Scientist: The target is a DUF1076 domain-containing protein from Enterobacteriaceae: MPGLISYVSSASFVNEMMELRQQVMEGQIGGFLLGGERVRVSYMPDTGRFLAESEGRGRVYAELLNIAFNDGVNVLRNRILSALPGMGGRNSLQEKISECAFTVDIEKLQCPGDALQCPITLEQPENGVFIKNSGNSAVCTLFDSVSFSHLVREGGVHPLTRETITPSMIVKPEDCIFDSSKGNFIIKDG

The starting antibody Fv, numbered sequentially along each chain, is: VH: QVQLQQSGAELVKPGASVKISCKASGVTFTSSNFNWVKQRPGKGLEWIGQIIPLTGITNYNGKFKGKATLTADKSSSTAYMQLSSLSSEDSAVYFCARGLSDKGGPGTGYWGQGTSVTVSS VL: DIQMTQTTSSLSASLGDRVTISCRASQDTFELLNWYQQKPDGTVKLLIYYAKKLQSGVPSRFSGSGSGTDYSLTISNLEQEDIATYFCQQLNKLPRTFGGGTKLEIK

Folding the sequences together gives this model.
């Protein structure tokens, strides 16, 4: 089964943005509501660029569209994540990721194959890292280590829980085991 | 300095076709869209359609699908509209206009002088 | 189709007057609305784009206002050269419909 993050938001959001971008490029629509705010978007054929405009509170949504339509939806996501407050300690997070990263071996993890799908990449990682779903949870999720390191560098939050990522949430593979009754990886109790 | 020069008046018989030209100068032809507008004597303006010369994308008012065909020739900086199967209802002045969908700026909102088409029964 | 209504088809005013021409859309146009002037000789030019922005070369006595479905063109200090028919046009959705026009005459 696809990962939970792909179900909840990113694929339908991406598809909707790409459809809207195409409609604007073709001249089908120029104004609409985004987040309850009124925005206008035009396309300039000679540069291949879009210009989104709005007033007041809508200016934030216009800037988001300028990034999404000109630079890419993934670039928008990364810039939003990097602007979030509380991203202090990113260097210590990078050190912890490097410390806890490992080469994924399907035979050693003894879990169903869909438990190995990274929520960011939607693929099985070759090099992974286990991240607790929250600071108070024993449940952890396997991520691609490179993709998770990039998320942290850009100041992002936990993709599944949207909580601030802390060093204590990044755990070593020997501390995790798959719990078939819960259908999740969990921290071993020692 | 921006000019849209349209072709001359046409007197045609019912059932014929006519092709109206709109030559742009003083602007980059492919940097905008070109629109066609109908005005019957003593009446208001009616949007026929648009073409984006860079991509060839056209959009038509549904009332003019099958009646009007929009093309553009980048090498001559000229937009064209062909009207087919003419009837007395097609007797009007036809305008081309540049950049009606644009955000403003140089060369936006310029109109040609109009081309009179008279369909005599 | 978005219908554009200019309820006043003809308007008479004196030189120096302040004149307001109304345009109503059947749906929100998101300020994607232009105003055009058509002189008696048939020539057409853009006055106002995006509801409020003055086109280059247009006298500052012209201004636009409104949002959503209700828009206005205002001419202050009316001059003889302002004898014309004024059209609004919405640019949000296809077809890019025009209002019916408002003919302005000087008393």
């Amino acid at each position: 089964m696809p990962g939970l993050i792909s179900y909840v938001s990113s694929a339908s959001f991406v598809n909707e943005m790409m459809e809207l971008r195409q409609q604007v490029m073709e001249g089908q629509i120029g104004g609409f509501l985004l987040g309850g705010e009124r925005v206008r978007v035009s396309y300039m054929p000679d540069t291949g660029r879009f210009l989104a405009e709005s007033e007041g509170r809508g200016r934030v949504y216009a800037e988001l569209l300028n990034i999404a339509f000109n630079d890419g939806v993934n670039v928008l996501r990364n810039r939003i994540l990097s602007a979030l407050p509380g991203m202090g300690g990113r260097n210590s997070l990078q050190e912890k990721i490097s410390e806890c990263a490992f080469t994924v071996d399907i035979e050693k993890l003894q879990c169903p194959g869909d438990a190995l799908q990274c929520p960011i990449t939607l693929e099985q990682p070759e090099n992974g890292v286990f991240i607790k779903n929250s600071g108070n949870s024993a449940v952890c999720t396997l991520f691609d280590s490179v993709s998770f390191s990039h998320l942290v560098r850009e100041g992002g939050v936990h993709p599944l829980t949207r909580e601030t990522i802390t060093p204590s949430m990044i755990v070593k593979p020997e501390d995790c085991i798959f719990d078939s009754s819960k259908g999740n990886f969990i921290i071993k109790d020692g | 300095q921006v000019q849209l020069q349209q072709s001359g008046a046409e007197l045609v018989k019912p059932g014929a076709s006519v092709k109206i030209s709109c030559k742009a100068s003083g602007v980059t032809f492919t940097s905008s869209n070109f629109n066609w507008v109908k005005q019957r004597p003593g009446k208001g303006l009616e949007w026929i359609g648009q073409i984006i010369p860079l991509t060839g994308i056209t959009n038509y008012n549904g009332k003019f699908k099958g009646k009007a065909t929009l093309t553009a020739d980048k090498s001559s900086s000229t937009a064209y509209m062909q009207l087919s199967s003419l009837s007395s209802e097609d007797s009007a002045v036809y305008f081309c206009a540049r950049g009606l969908s644009d955000k403003g700026g140089p060369g936006t909102g310029y109109w040609g002088q109009g081309t009179s088409v008279t369909v005599s029964s | 189709d978005i219908q554009m209504t200019q309820t006043t088809s003809s308007l008479s005013a004196s030189l120096g007057d302040r004149v307001t021409i109304s345009c109503r859309a059947s749906q929100d146009t998101f300020e994607l609305l232009n105003w055009y002037q058509q002189k008696p000789d048939g020539t057409v030019k853009l006055l106002i784009y995006y509801a409020k922005k003055l086109q280059s070369g247009v006298p500052s006595r012209f201004s636009g206002s409104g949002s959503g479905t209700d828009y206005s063109l205002t001419i202050s200090n009316l001059e003889q050269e302002d004898i014309a028919t004024y059209f609004c046009q919405q640019l949000n959705k296809l077809p890019r419909t025009f209002g019916g026009g408002t003919k302005l005459e000087i008393k």

Colleague: All structures and binding effects here are computed predictions, not measurements.

Scientist: Would H:I52R with H:I57R be considered affinity-maturing? In the heavy chain's CDR-H2, H:Ile52 rests against target Pro45, while H:Ile57 grazes Glu26.

Colleague: No, predicted affinity stays flat, so the start remains the parent. Both arginines only skim the target, H:Arg52 at Met25 and Tyr43, H:Arg57 at Glu26. H:Leu54 leaves Pro45, and H:Asn59 loses its hydrogen bonds to Glu26 and Gln28, apparently at little cost.

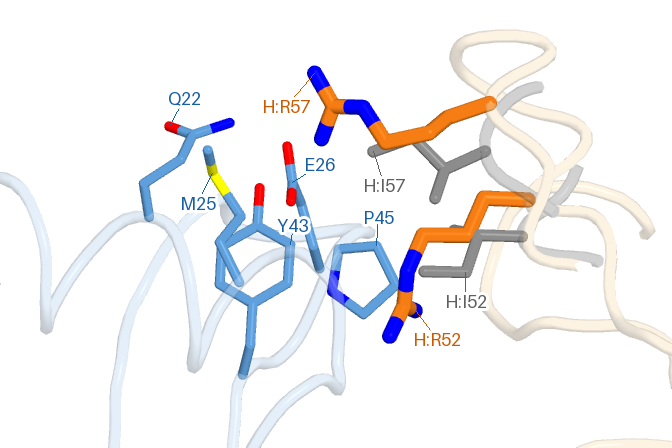
H:I52R and H:I57R near target Met25, Glu26 and Pro45, with old side chains gray, new ones orange and target residues blue. The close-ups each come from a single predicted structure, whose polar contacts are dashed; some don't hold up in repeat predictions, and the text doesn't count them.

Scientist: Indicate whether L:N92L, L:L94Y and L:R96V together raise, lower or preserve binding. In the light chain's CDR-L3, L:Asn92 hydrogen-bonds to the target backbone at Gly30 and Gly31, L:Leu94 contacts Gln28, and L:Arg96 bonds to Gly27's backbone.

Colleague: They lower predicted binding sharply, and no reliable pose emerges. Glycines leave the backbone accessible to polar partners, and leucine and valine side chains cannot hydrogen-bond, which may explain it.

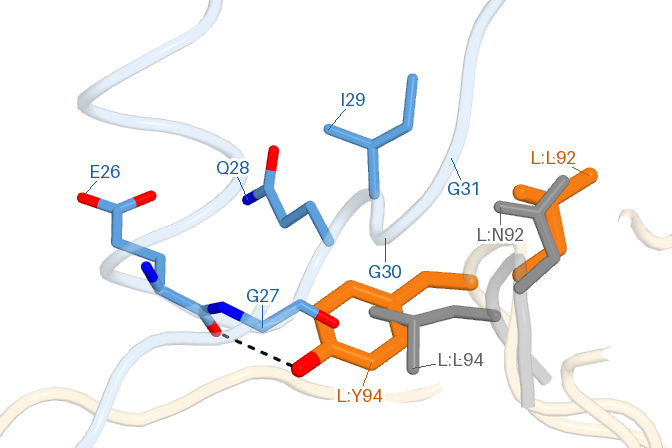
L:N92L and L:L94Y beside target Glu26 through Gly31.

Scientist: Might H:L54G with L:D28S make a weaker binder? H:Leu54 lies against target Pro45, and L:Asp28 in CDR-L1 forms a salt bridge with Arg38.

Colleague: Yes, a much weaker one by prediction, with no dependable placement. Glycine gives up a hydrophobic contact and serine a charge pair. Since the first mutant tolerates losing that Pro45 contact, I suspect the salt bridge more.

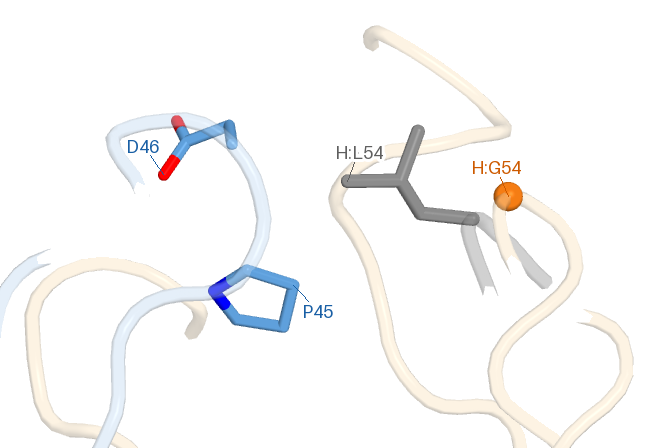
H:L54G overlaid on the parent's pose, near target Pro45 and Asp46.

Scientist: Rate H:P53L with H:G107S as positive, negative or null for affinity. Neither original residue, in CDR-H2 and CDR-H3 respectively, consistently touches the target.

Colleague: Null, the prediction says, so the parent stays. L:Leu94 picks up target Gly27, but neither new side chain makes steady contact, probably explaining the tolerance.

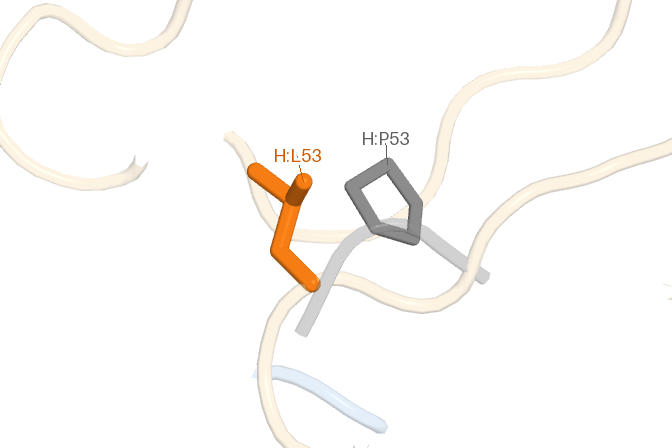
H:P53L, with no target residue close enough to draw.

Scientist: Would L:E31D with L:Y50V mature affinity? L:Glu31 pairs with target Arg38 and Arg40 but sits near the like-charged Glu55. L:Tyr50, in CDR-L2, brushes Ser42.

Colleague: No, computed affinity holds level, and neither is kept. L:Asp31 retains both salt bridges and the unfavorable neighbor, while L:Val50 leans on Arg40. The negative charge at L:31 seems to work at either length.

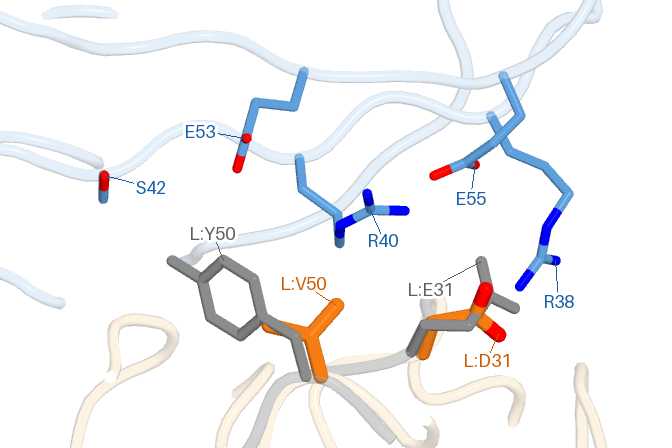
L:E31D and L:Y50V with target Arg38, Arg40, Ser42, Glu53 and Glu55.

Scientist: Do H:S31T, L:D28Y and L:Y50R raise, lower or preserve binding? H:Ser31 in CDR-H1 contacts target Asp46, L:Asp28 pairs with Arg38, and L:Tyr50 just reaches Ser42.

Colleague: They lower it greatly in the prediction, leaving the pose uncertain. Removing an acid and adding a base near the target's arginines plausibly turns attraction into repulsion, though no single replacement can be blamed.

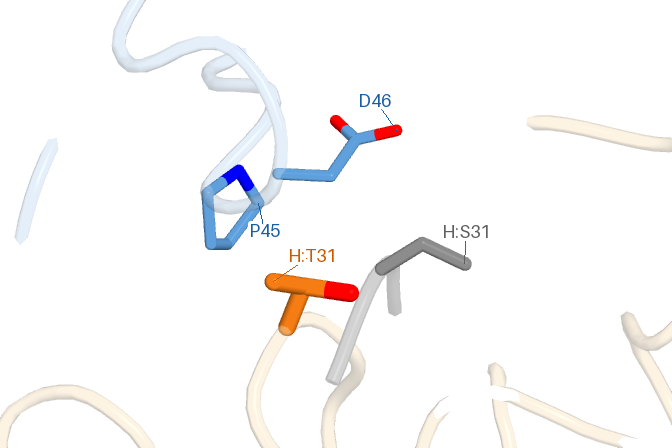
H:S31T near target Pro45 and Asp46.

Scientist: I wonder whether H:I52R with L:L32F weakens binding. H:Ile52 touches target Pro45, and L:Leu32 sits against Gly30 and Arg40.

Colleague: Not weaker; predicted stronger, in fact, and this becomes the parent. H:Arg52 now packs against Met25 and hydrogen-bonds to its backbone. L:Phe32 keeps leucine's partners, and a flat ring may cover glycine and arginine better. L:Leu94 gains Gly27, while H:Leu54 and H:Asn59 lose the same contacts as before. The earlier neutral H:I52R mutant points toward phenylalanine, but it also carries H:I57R, so credit stays uncertain.

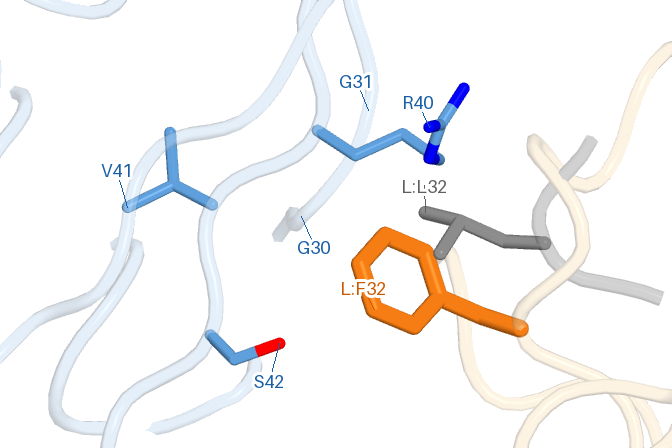
L:L32F with target Gly30, Gly31 and Arg40 through Ser42.

Scientist: How do H:D102S, H:G105H and L:Y50D rate for affinity? In CDR-H3, H:Asp102 grazes target Pro45 and H:Gly105 has no steady partner. L:Tyr50 now lies against Arg40 and hydrogen-bonds to it and Glu53.

Colleague: Positive, by prediction, and all three carry forward. L:Asp50 forms a salt bridge with Arg40, and L:Phe30 gains a backbone hydrogen bond to that residue. Neither new heavy-chain residue makes steady contact, so the charge pair is the likeliest explanation, though it isn't isolated.

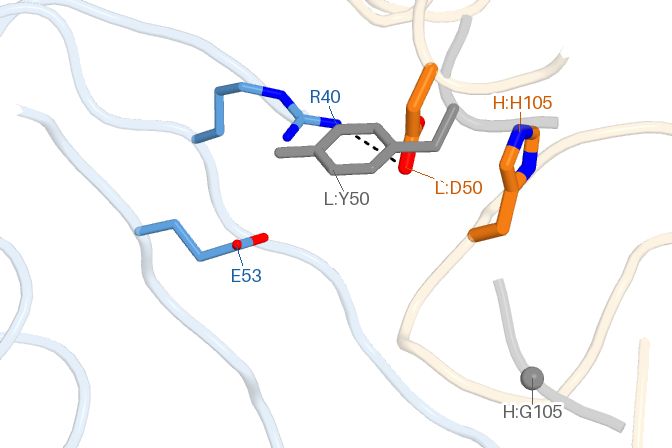
L:Y50D and H:G105H with target Arg40 and Glu53.

Scientist: Are L:F30H, L:F32D and L:R96L affinity-maturing together? L:Phe30 nestles against target Gly31, Phe32 and Arg38, besides its backbone bond. L:Phe32 covers Gly30 and Arg40, and L:Arg96 bonds to Gly27's backbone.

Colleague: No, they erode predicted affinity severely, and no convincing complex forms. Both phenylalanines turn polar and a hydrogen-bond donor disappears. Extra negative charge near Arg40 apparently cannot make up for that.

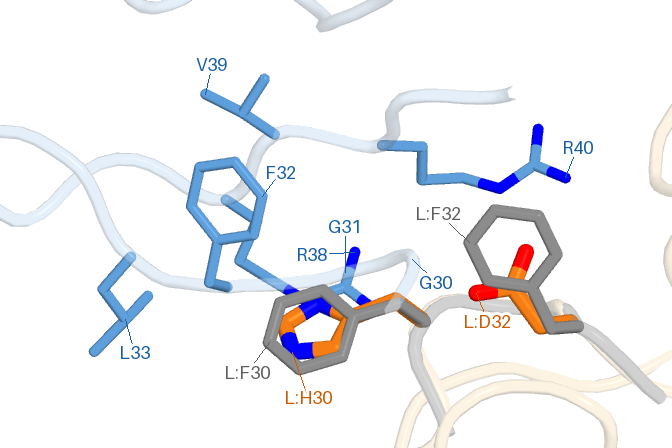
L:F30H and L:F32D overlaid on the parent's pose, with target Gly30 through Leu33 and Arg38 through Arg40.

Scientist: Tell me whether H:R52I, L:D50Y and L:L94I raise, lower or preserve binding. H:Arg52 bonds to the target backbone at Met25 and Glu26, L:Asp50 pairs with Arg40, and L:Leu94 touches Gly27 and Gln28.

Colleague: They lower predicted binding, so the parent stands. H:Ile52 merely packs against Glu26, L:Tyr50 trades the salt bridge for a hydrogen bond and packing, and L:Ile94 loses Gly27. Hydrogen bonds from H:Gln50 to Glu26 and L:Phe30 to Arg40 also go. New contacts from H:Ile57, H:Asn59 and L:Phe30 seem insufficient compensation.

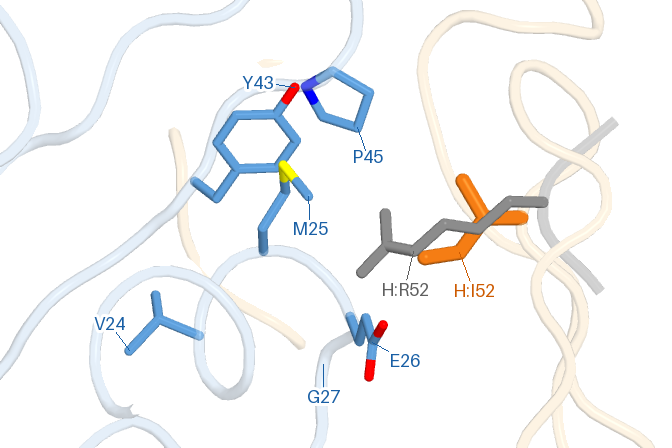
H:R52I near target Val24 through Gly27, Tyr43 and Pro45.

Scientist: Could H:S31V with L:K93R make a weaker binder? H:Ser31 contacts target Asp46, and L:Lys93 rests on Ile29.

Colleague: No, the prediction is a stronger one, which becomes the parent. H:Val31 moves to Pro45, a suitable nonpolar partner. L:Arg93 keeps Ile29 and adds a hydrogen bond to Gly31's backbone. Either or both could be responsible.

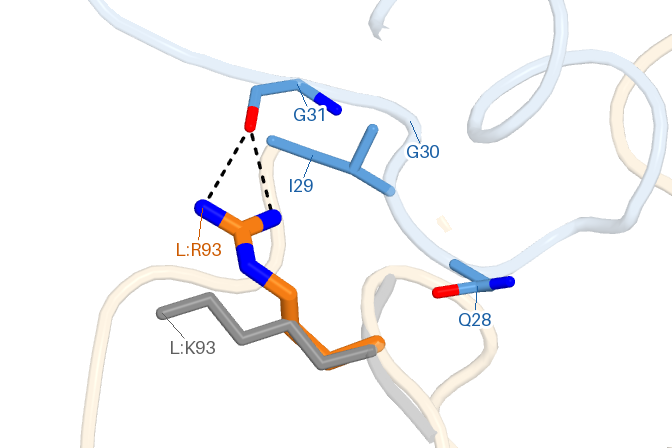
L:K93R with the earlier binder overlaid on the new pose, beside target Gln28 through Gly31.

Scientist: Rate H:I57R, H:T58A and H:G109D for affinity. H:Ile57 skims target Gln22 and Glu26, and the other two lack steady contacts.

Colleague: Null, as modelled, and none is kept. H:Arg57 forms a salt bridge with Glu26, while H:Ala58 and H:Asp109 remain unengaged. The contacts don't explain why that bridge brings no gain.

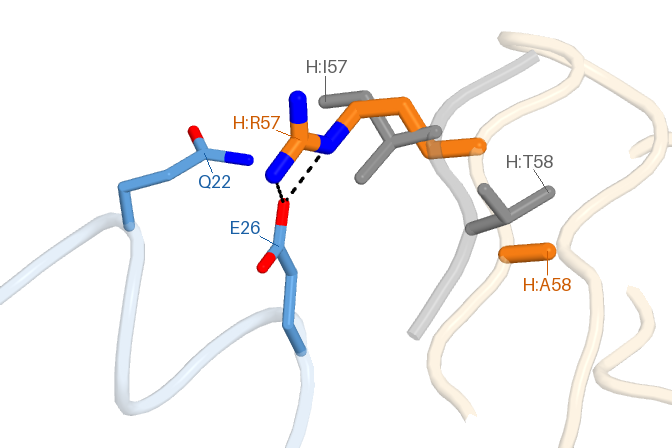
H:I57R and H:T58A with target Gln22 and Glu26.

Scientist: Would H:S101N, L:F30D and L:L91G mature affinity? H:Ser101 in CDR-H3 hydrogen-bonds to target Asp46, L:Phe30 lies against Gly31, Phe32 and Arg38, and L:Leu91 brushes Gly27.

Colleague: No, predicted affinity falls steeply, with no trustworthy pose. Both mutants that make L:Phe30 polar fare this way, suggesting its ring matters, although each carries other replacements.

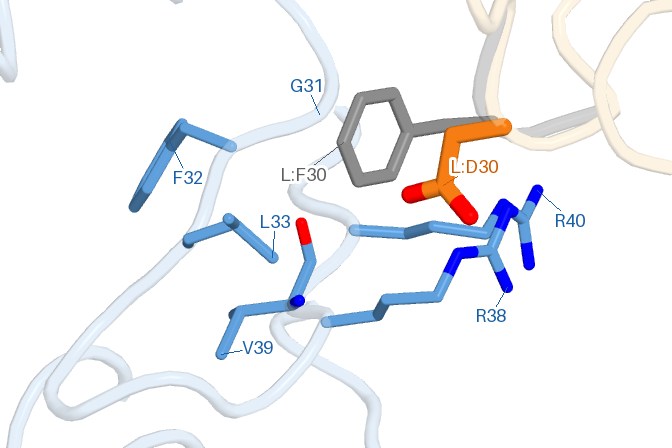
L:F30D overlaid on the parent's pose, with target Gly31 through Leu33 and Arg38 through Arg40.

Scientist: Does H:S101G with L:L94Y raise, lower or preserve binding? H:Ser101 bonds to target Asp46, and L:Leu94 contacts Gly27 and Gln28.

Colleague: It lowers computed binding, so the parent stays. H:Gly101 loses Asp46 and only grazes Tyr43 and Pro45. L:Tyr94 keeps leucine's contacts and bonds to Glu26's backbone, but H:Gln50 loses its own bond there. That looks like an exchange, leaving the missing serine hydroxyl as a plausible cause.

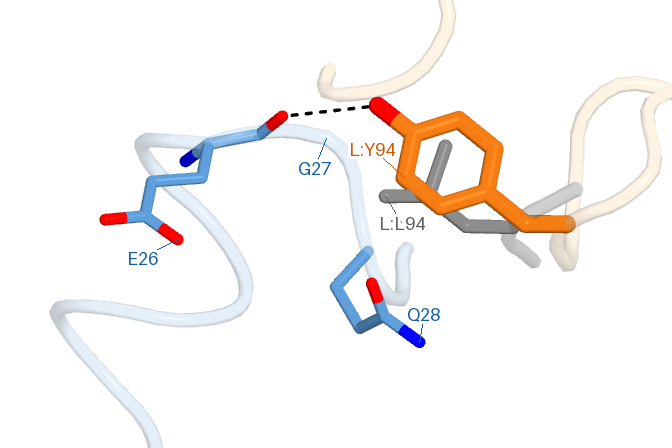
L:L94Y beside target Glu26, Gly27 and Gln28.

Scientist: Which design comes out best overall?

Colleague: The one carrying H:S31V, H:I52R, H:D102S, H:G105H, L:L32F, L:Y50D and L:K93R. It is predicted to bind far better than the start, with a moderately confident interface: VH: QVQLQQSGAELVKPGASVKISCKASGVTFTVSNFNWVKQRPGKGLEWIGQIRPLTGITNYNGKFKGKATLTADKSSSTAYMQLSSLSSEDSAVYFCARGLSSKGHPGTGYWGQGTSVTVSS VL: DIQMTQTTSSLSASLGDRVTISCRASQDTFEFLNWYQQKPDGTVKLLIYDAKKLQSGVPSRFSGSGSGTDYSLTISNLEQEDIATYFCQQLNRLPRTFGGGTKLEIK

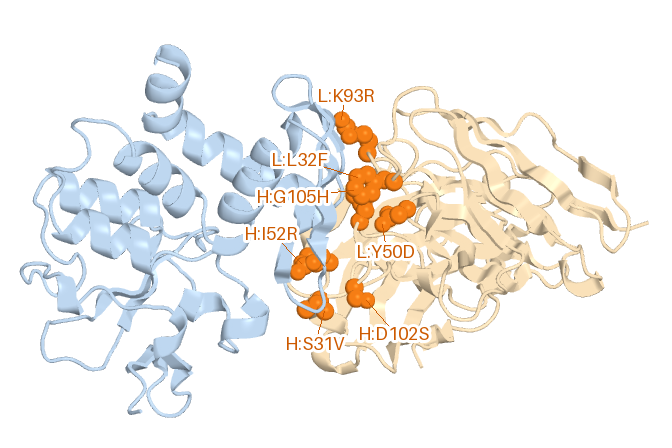
The whole final complex, with the target pale blue, the binder pale orange and side chains differing from the start as orange spheres.

Scientist: What does this target want from a binder?

Colleague: The predictions favor acids at L:28, L:31 and L:50 facing the target's strand residues Arg38 and Arg40, with phenylalanines at L:30 and L:32 covering those arginines and the stretch from Gly30 to Phe32. They favor hydrogen bonds to exposed target backbone, from L:Asn92 and L:Arg93 around Gly30 and Gly31 and from H:Gln50 at Glu26, with L:Leu94 against Gly27 and Gln28. In the other loop, Pro45 suits the small hydrophobic H:Val31, while Asp46 takes a hydrogen bond from H:Ser101 and a salt bridge from H:Arg98.

Since every mutant combines replacements, these preferences are inferences. The predictions argue against neutralizing L:Asp28, putting a base at L:50, making either phenylalanine polar, shrinking H:Ser101 to glycine, or making L:Asn92 or L:Arg96 hydrophobic.